Student: The target is a bacterial type II toxin-antitoxin system RelE/ParE family toxin.

Target sequence: MIKIIYTKQSLKHLQQIKEFISKNNPQNANNFLLKIKQQIELLVEFPQIGKVNLTMNHENIRDYVVQGYKIIYKINDNNILIIAVYKNTNFDESILSKYK

Starting binder: MSSSSSSKKEILRKFMEEYNDLMEEINELIEESGEGSEDLEIIREILEILMIIFLKIFKILMQ

Co-folded model of the target and the binder:
Amino acid sequence: MIKIIYTKQSLKHLQQIKEFISKNNPQNANNFLLKIKQQIELLVEFPQIGKVNLTMNHENIRDYVVQGYKIIYKINDNNILIIAVYKNTNFDESILSKYK
Amino acid sequence: MSSSSSSKKEILRKFMEEYNDLMEEINELIEESGEGSEDLEIIREILEILMIIFLKIFKILMQ
């Protein structure tokens, strides 16, 4: 069974998104996180549906877009590693090199 | 015709590649529009729902 594993950074990203949305409407934040989790679960069944990440250009590091957020993930033998969840802003993709 | 499983996986890969590229473009348009992006946000939501339905149907066909 393939597991979804989150990096510390991706969990921090999700918490920051939750806090941002919650300032205006806490129910919208919970609904958003449920949509994100539902979409991430699709990666268990369809690990190659994301686009190959152009910065890394590595077959197993991919981008998957949900609700205006880019999910950057790595396909490993026994897991899907969620590296970052980021809105299309100034995310420093240079940190991805440590996941090669 | 081609073998069913391999051809279906390539179709799925191509579909998702185009879908992801389209969604990235829609998100850029939403950010550029500022006010008045509500219609684009509705379109984005509908496309995401249709993609999920497509994937679930596609999984049934793969079995």
């Amino acid at each position: 069974m393939i597991k979804i594993i989150y990096t510390k950074q991706s969990l921090k990203h999700l918490q920051q998104i939750k806090e941002f949305i919650s300032k205006n409407n806490p129910q919208n934040a919970n609904n958003f996180l449920l949509k994100i989790k539902q979409q991430i679960e699709l990666l268990v069944e369809f690990p190659q549906i994301g686009k190959v990440n152009l910065t890394m250009n590595h077959e197993n590091i991919r981008d998957y877009v949900v609700q205006g957020y880019k999910i950057i993930y790595k396909i490993n033998d026994n897991n899907i590693l969620i590296i970052a969840v980021y809105k299309n802003t100034n995310f420093d993709e240079s940190i991805l090199s440590k996941y090669k | 015709m081609s073998s069913s499983s391999s051809s279906k996986k390539e179709i799925l890969r191509k579909f998702m590649e185009e879908y992801n590229d389209l969604m990235e473009e829609i998100n850029e348009l939403i950010e550029e529009s500022g006010e008045g992006s509500e219609d684009l946000e509705i379109i984005r939501e509908i496309l995401e729902i249709l993609m999920i339905i497509f994937l679930k149907i596609f999984k049934i066909l793969m079995q």

Tutor: All structures and binding outcomes here are computed predictions, not measurements.

Student: Is predicted binding worse or better with the binder mutations Asn27 to Ile, Glu45 to His, Met51 to Leu and Leu55 to Val?

Tutor: Far worse, with no reliable docking. In the parent, Asn27 on the first helix rests against target Gly68. On the second, Glu45 forms a salt bridge with target Lys35 and a hydrogen bond to Gln67, Met51 grazes Gln39, Leu42 and Tyr64, and Leu55 lies against Phe46 and Ile49. Losing a charge and shortening a hydrophobic side chain could both hurt, but their effects cannot be separated.

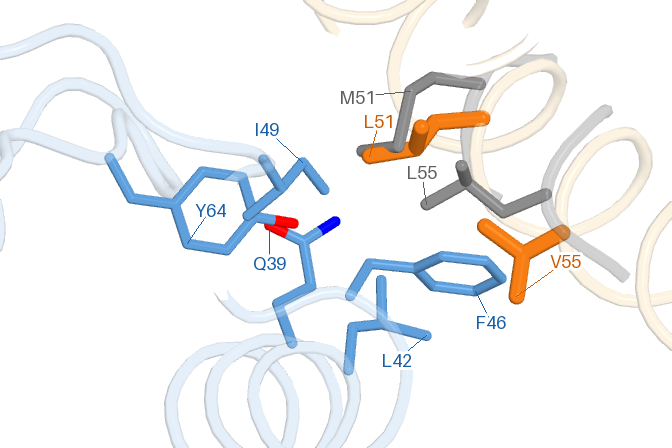
Binder Leu55 to Val and Met51 to Leu near target Leu42, Phe46, Ile49 and Tyr64, with old side chains gray, new ones orange and target residues blue. In every panel, a dashed line is a polar contact in that particular model; the description keeps to bonds found in a majority of the models.

Student: Do Glu31 to Arg, Glu48 to Ala, Met51 to Tyr and Leu55 to Pro weaken predicted binding?

Tutor: Yes, severely, and the binder's placement becomes uncertain. Glu31 and Met51 make only glancing contacts in the parent, but Glu48 hydrogen-bonds to the backbone and side chain of target Gln67, which alanine's methyl group cannot do. Proline at 55 may also distort the second helix. No single culprit is isolated.

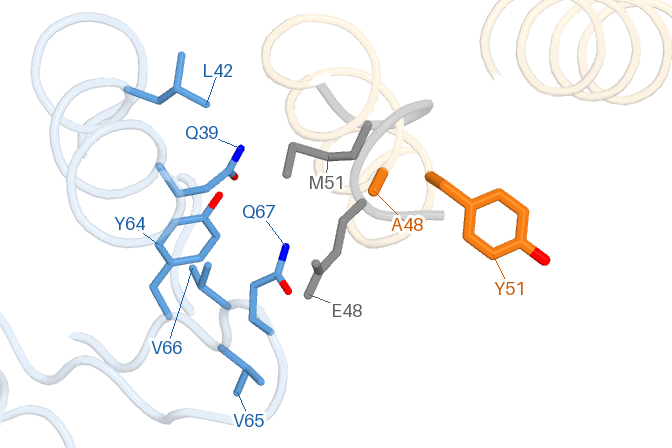
Glu48 to Ala and Met51 to Tyr near target Gln39, Tyr64 and Gln67.

Student: Would Leu12 to Phe, Glu24 to Gln, Glu45 to Arg and Lys59 to Arg tighten or loosen the modelled grip?

Tutor: Loosen it greatly, leaving no dependable complex. Leu12 only brushes target Phe46, but the others form salt bridges in the parent: Glu24 with target Lys51 and Lys70, Glu45 with target Lys35, and Lys59 with the target's own Glu45. Removing acids that face lysines may contribute, though the blame cannot be divided.

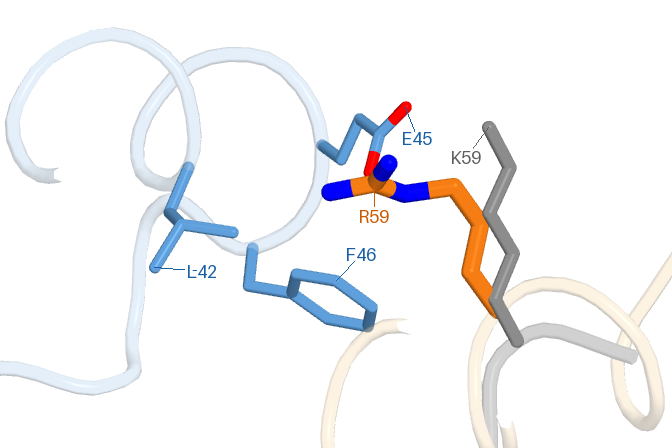
Lys59 to Arg near target Leu42, Glu45 and Phe46, with the variant laid onto the parent's pose.

Student: Is binding expected to be worse or better with Leu55 to Arg alone?

Tutor: Much worse, with no convincing binding position. Leucine here covers target Phe46 and Ile49. Arginine probably fails because it brings a charge, which is costly to bury, onto that hydrophobic patch.

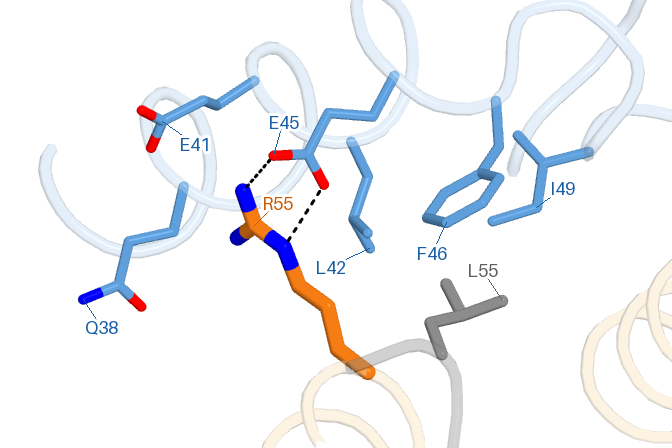
Leu55 to Arg near target Leu42, Phe46 and Ile49.

Student: Does Glu48 to Asp weaken predicted binding?

Tutor: Yes, and the docking becomes unreliable. Aspartate keeps the charge but is one carbon shorter, so it may be unable to reproduce glutamate's hydrogen bonds to target Gln67.

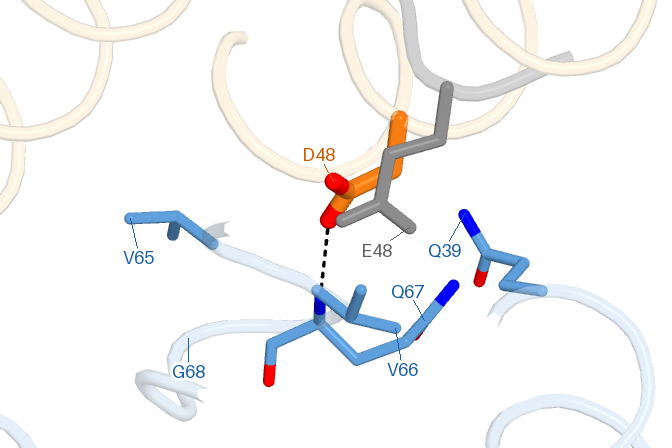
Glu48 to Asp near target Gln39, Val66 and Gln67.

Student: Would Glu28 to Pro, in the first helix, tighten or loosen the modelled grip?

Tutor: Neither, likely. Neither residue makes a lasting contact with the target. Proline often disrupts helices, but it appears tolerated here. The starting design remains the parent.

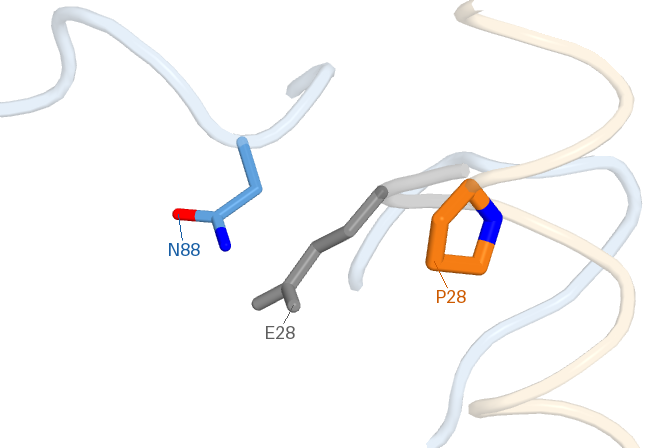
Glu28 to Pro, shown with target Asn88.

Student: Is predicted binding worse or better with Met51 to Phe?

Tutor: Better. Where methionine only skims the surface, the ring settles against target Ile49 and Tyr64, plausibly filling that hydrophobic space more fully. The first helix gains contacts too: Met16 meets target Gln48, while Asn20 touches target Lys51 and hydrogen-bonds to the Val65 backbone. This design becomes the parent.

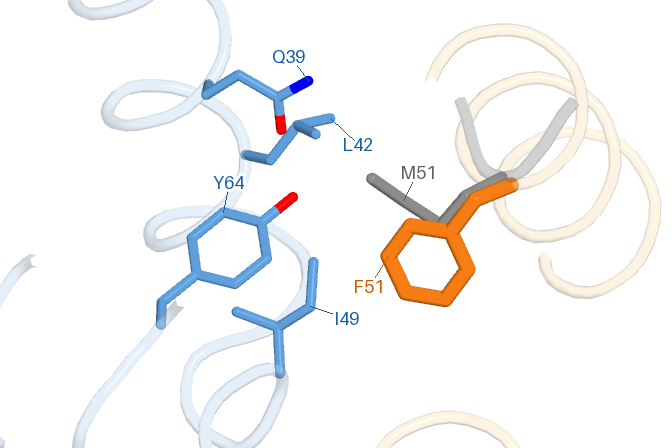
Met51 to Phe near target Leu42, Ile49 and Tyr64.

Student: With Phe51 in place, does Glu48 to Asp weaken predicted binding?

Tutor: Yes, sharply, and again no trustworthy complex emerges. Glu48 still bonds to target Gln67 in this parent, and the added ring evidently cannot make up for a shorter acid there.

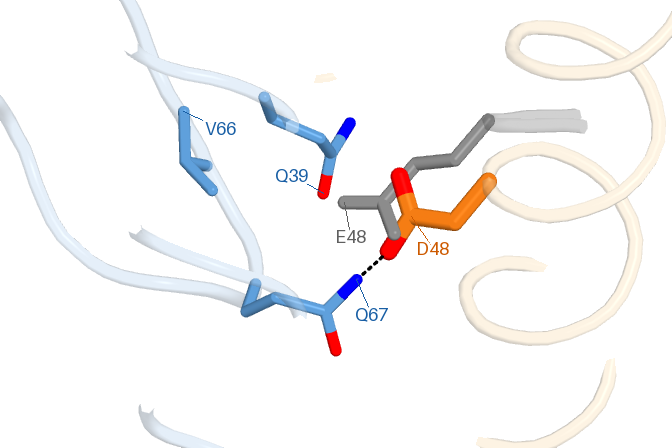
Glu48 to Asp in the Phe51 design, near target Gln39, Val66 and Gln67.

Student: Would Asn20 to Lys tighten or loosen the modelled grip?

Tutor: Loosen it greatly, leaving the binder without a clear placement. Asparagine's compact amide, which can both donate and accept hydrogen bonds, engages the backbone of target Ile49 and Val65. Lysine is longer, only donates, and would put a positive charge near target Lys51, so it probably fits poorly.

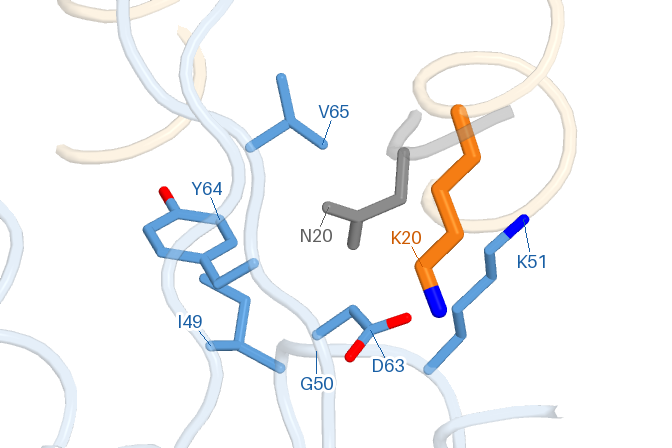
Asn20 to Lys near target Ile49, Lys51 and Val65.

Student: Is binding expected to be worse or better with Glu48 to Asn?

Tutor: Neither; it is about unchanged, so the parent stays. Asn48 gives up target Gln67 and hydrogen-bonds to Gln39, while binder Asn27 picks up the Gln67 backbone. Asparagine is as short as aspartate, so length alone cannot explain the earlier losses. A neutral amide may find alternative bonds that a short acid cannot.

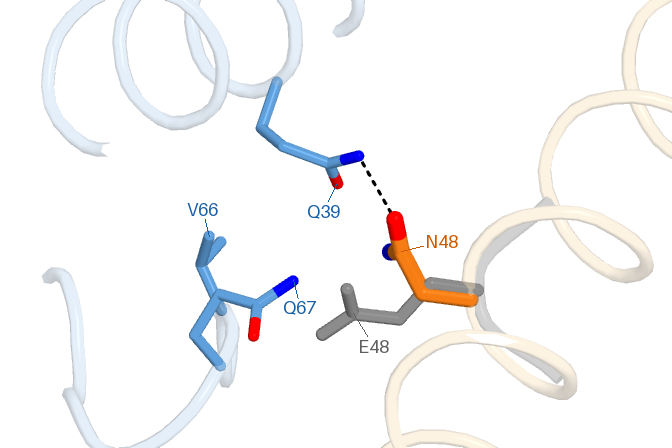
Glu48 to Asn near target Gln39, Val66 and Gln67.

Student: Does Arg13 to Leu weaken predicted binding?

Tutor: No, it strengthens it. Arginine has no steady partner, whereas leucine leans on target Gln48, perhaps offering a better surface for that side chain's nonpolar stem. Farther along the first helix, Asn27 gains a hydrogen bond to the target's Gln67 backbone. Leu13 joins Phe51 in the parent.

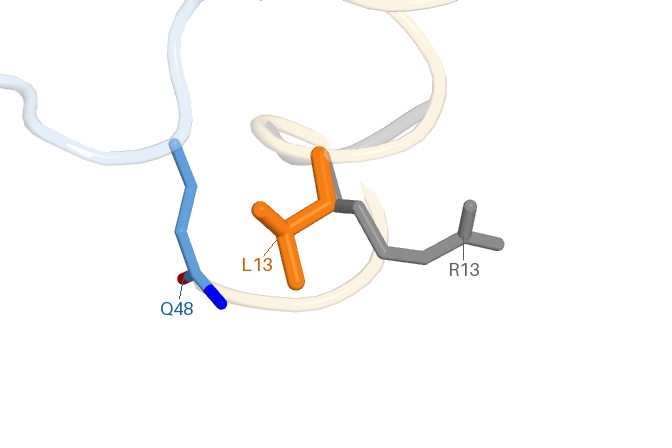
Arg13 to Leu beside target Gln48.

Student: Would Glu17 to Asp tighten or loosen the modelled grip?

Tutor: Loosen it considerably. Both acids only graze target Lys51, so the local contact does not explain it. The losses lie farther along the helix: Asn20 and Met23 let go of target Val65, and Glu24 loses its salt bridge to Lys70. Aspartate favors helices less than glutamate, which might matter in this parent.

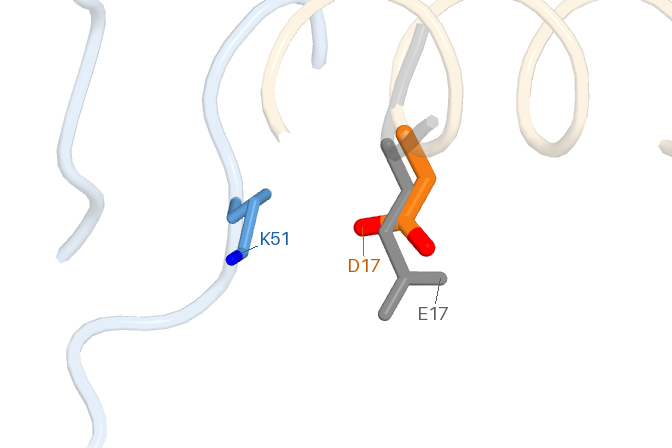
Glu17 to Asp beside target Lys51.

Student: Is predicted binding worse or better with Ser6 to Glu, Met16 to Phe, Asn20 to Ser and Asn27 to Asp?

Tutor: Far worse. Position 6 stays off the interface. Phe16 adds contact with target Phe46, as do Leu12 and Phe58, but Ser20 and Asp27 lose the asparagines' hydrogen bonds to the target backbone. Met23 also leaves target Val65, Glu24 leaves Lys70, and Leu55 trades Ile49 for Leu42. Extra hydrophobic contact apparently cannot offset these losses, though no mutation is isolated.

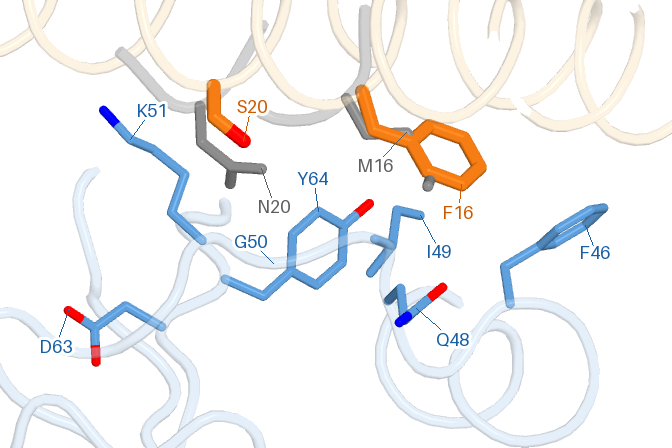
Asn20 to Ser and Met16 to Phe near target Phe46, Gln48, Ile49 and Lys51.

Student: Do Lys9 to Arg, Tyr19 to Lys, Asn20 to Phe and Lys59 to His weaken predicted binding?

Tutor: Yes, drastically, and the docking is no longer credible. In the parent, Lys9 lightly touches target Gln48, and Tyr19 skims Tyr64 and Val65. Phenylalanine cannot make Asn20's hydrogen bonds, and mostly neutral histidine is a poor substitute for Lys59 opposite target Glu45. Either could contribute.

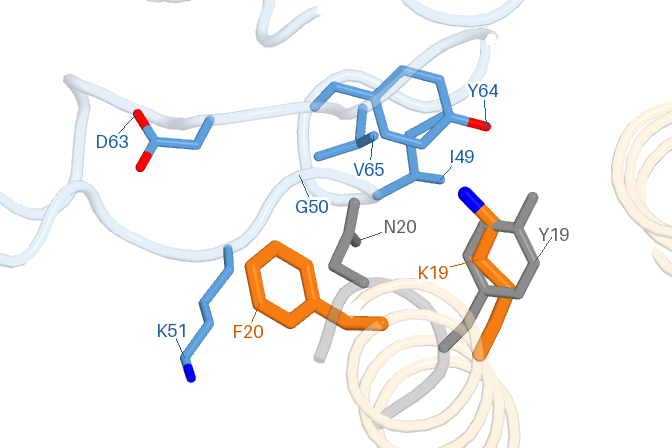
Asn20 to Phe and Tyr19 to Lys near target Ile49, Tyr64 and Val65.

Student: Would Ser7 to Glu, Met16 to Ser, Glu48 to Gln and Ile52 to Val tighten or loosen the modelled grip?

Tutor: Tighten it. Binder Gln48 combines glutamate's reach with a neutral amide, hydrogen-bonding to target Gln39 and the Gln67 backbone while lying against Val66. Ser16 keeps target Ile49 but drops Gln48, Val52 withdraws from Leu42, and position 7 stays out of contact. Meanwhile Leu12 meets target Phe46, and Tyr19 settles against Tyr64 and bonds to the Val65 backbone. The smaller residues may allow closer seating, but the credit belongs to the group, which carries into the new parent.

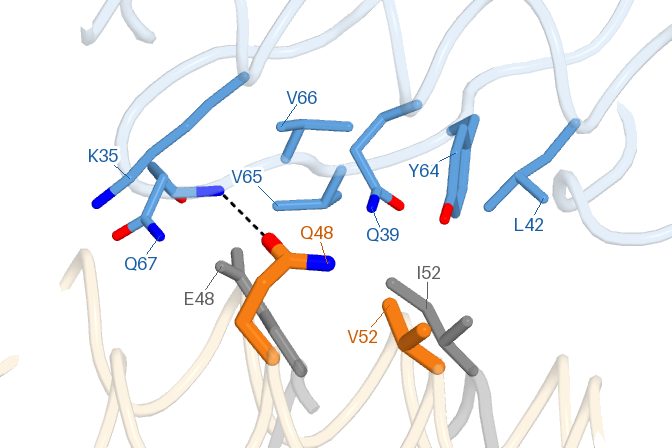
Glu48 to Gln and Ile52 to Val near target Gln39, Leu42, Val66 and Gln67.

Student: In this parent, is predicted binding worse or better with Glu17 to Asp?

Tutor: Neither; it is about the same, and the parent stays. Position 17 still just brushes target Lys51, and only Phe58's contact with target Phe46 is lost. The earlier penalty seems to depend on context, and Tyr19's added contacts may now steady the helix.

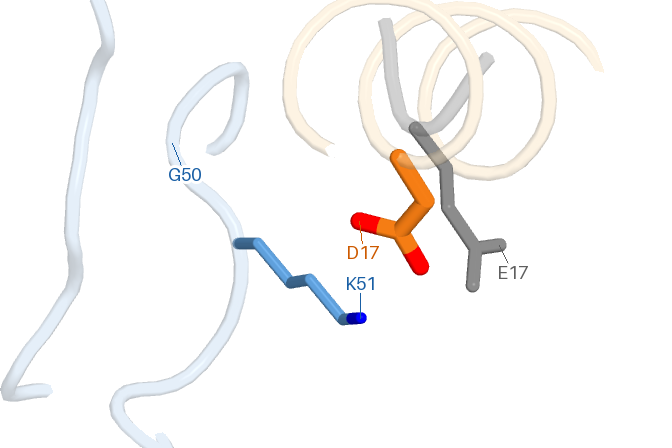
Glu17 to Asp near target Gly50 and Lys51.

Student: Does the binder's Glu45 to Arg weaken predicted binding?

Tutor: No, it looks unaffected. The salt bridge to target Lys35 and hydrogen bond to Gln67 give way to a faint touch on Gln67. Those bonds appear dispensable here, perhaps because water competes for them. The parent keeps Glu45.

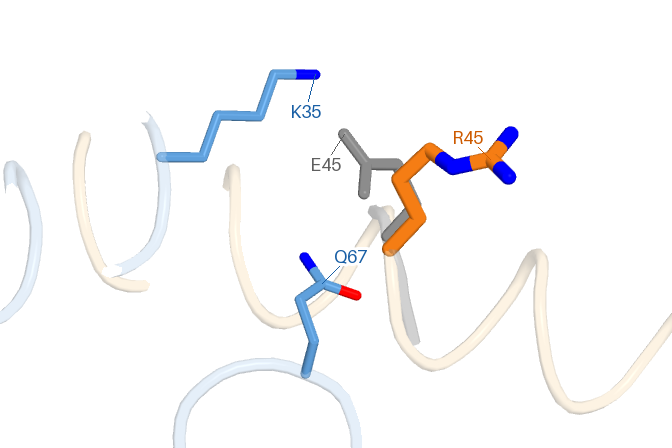
Binder Glu45 to Arg near target Lys35 and Gln67.

Student: Which design is best overall?

Tutor: The one combining Ser7 to Glu, Arg13 to Leu, Met16 to Ser, Glu48 to Gln, Met51 to Phe and Ile52 to Val. It is predicted to bind far better than the start, with a confidently modelled interface.

Its sequence: MSSSSSEKKEILLKFSEEYNDLMEEINELIEESGEGSEDLEIIREILQILFVIFLKIFKILMQ

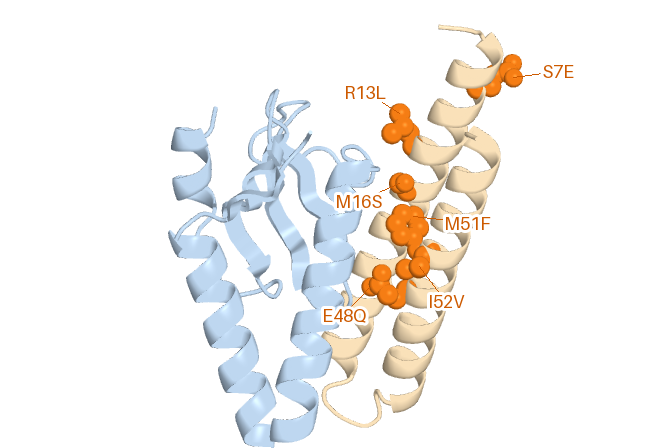
The whole final complex, with the target pale blue, the binder pale orange and side chains that differ from the start as orange spheres.

Student: What does this target want from a binder?

Tutor: The predictions favor hydrophobic cover for target Phe46, Ile49 and Tyr64, especially an aromatic ring at binder position 51 and leucine at 55, supported by Leu12, Tyr19 and Phe58. They also favor leucine at 13 against target Gln48.

Beside that patch, they favor side chains that hydrogen-bond to the target backbone: Asn20 to Ile49 and Val65, Tyr19 to Val65, and Asn27 and binder Gln48 to Gln67. Glutamate or asparagine also serves at 48. The best design keeps salt bridges from Asp21 to target Lys51, Glu24 to target Lys70 and Lys59 to target Glu45, though none is tested alone, and the one from binder Glu45 seems optional.

The predictions argue against arginine at 55, aspartate at 48 and replacing Asn20, and they suggest caution with aspartate at 17, whose cost depends on the rest of the binder.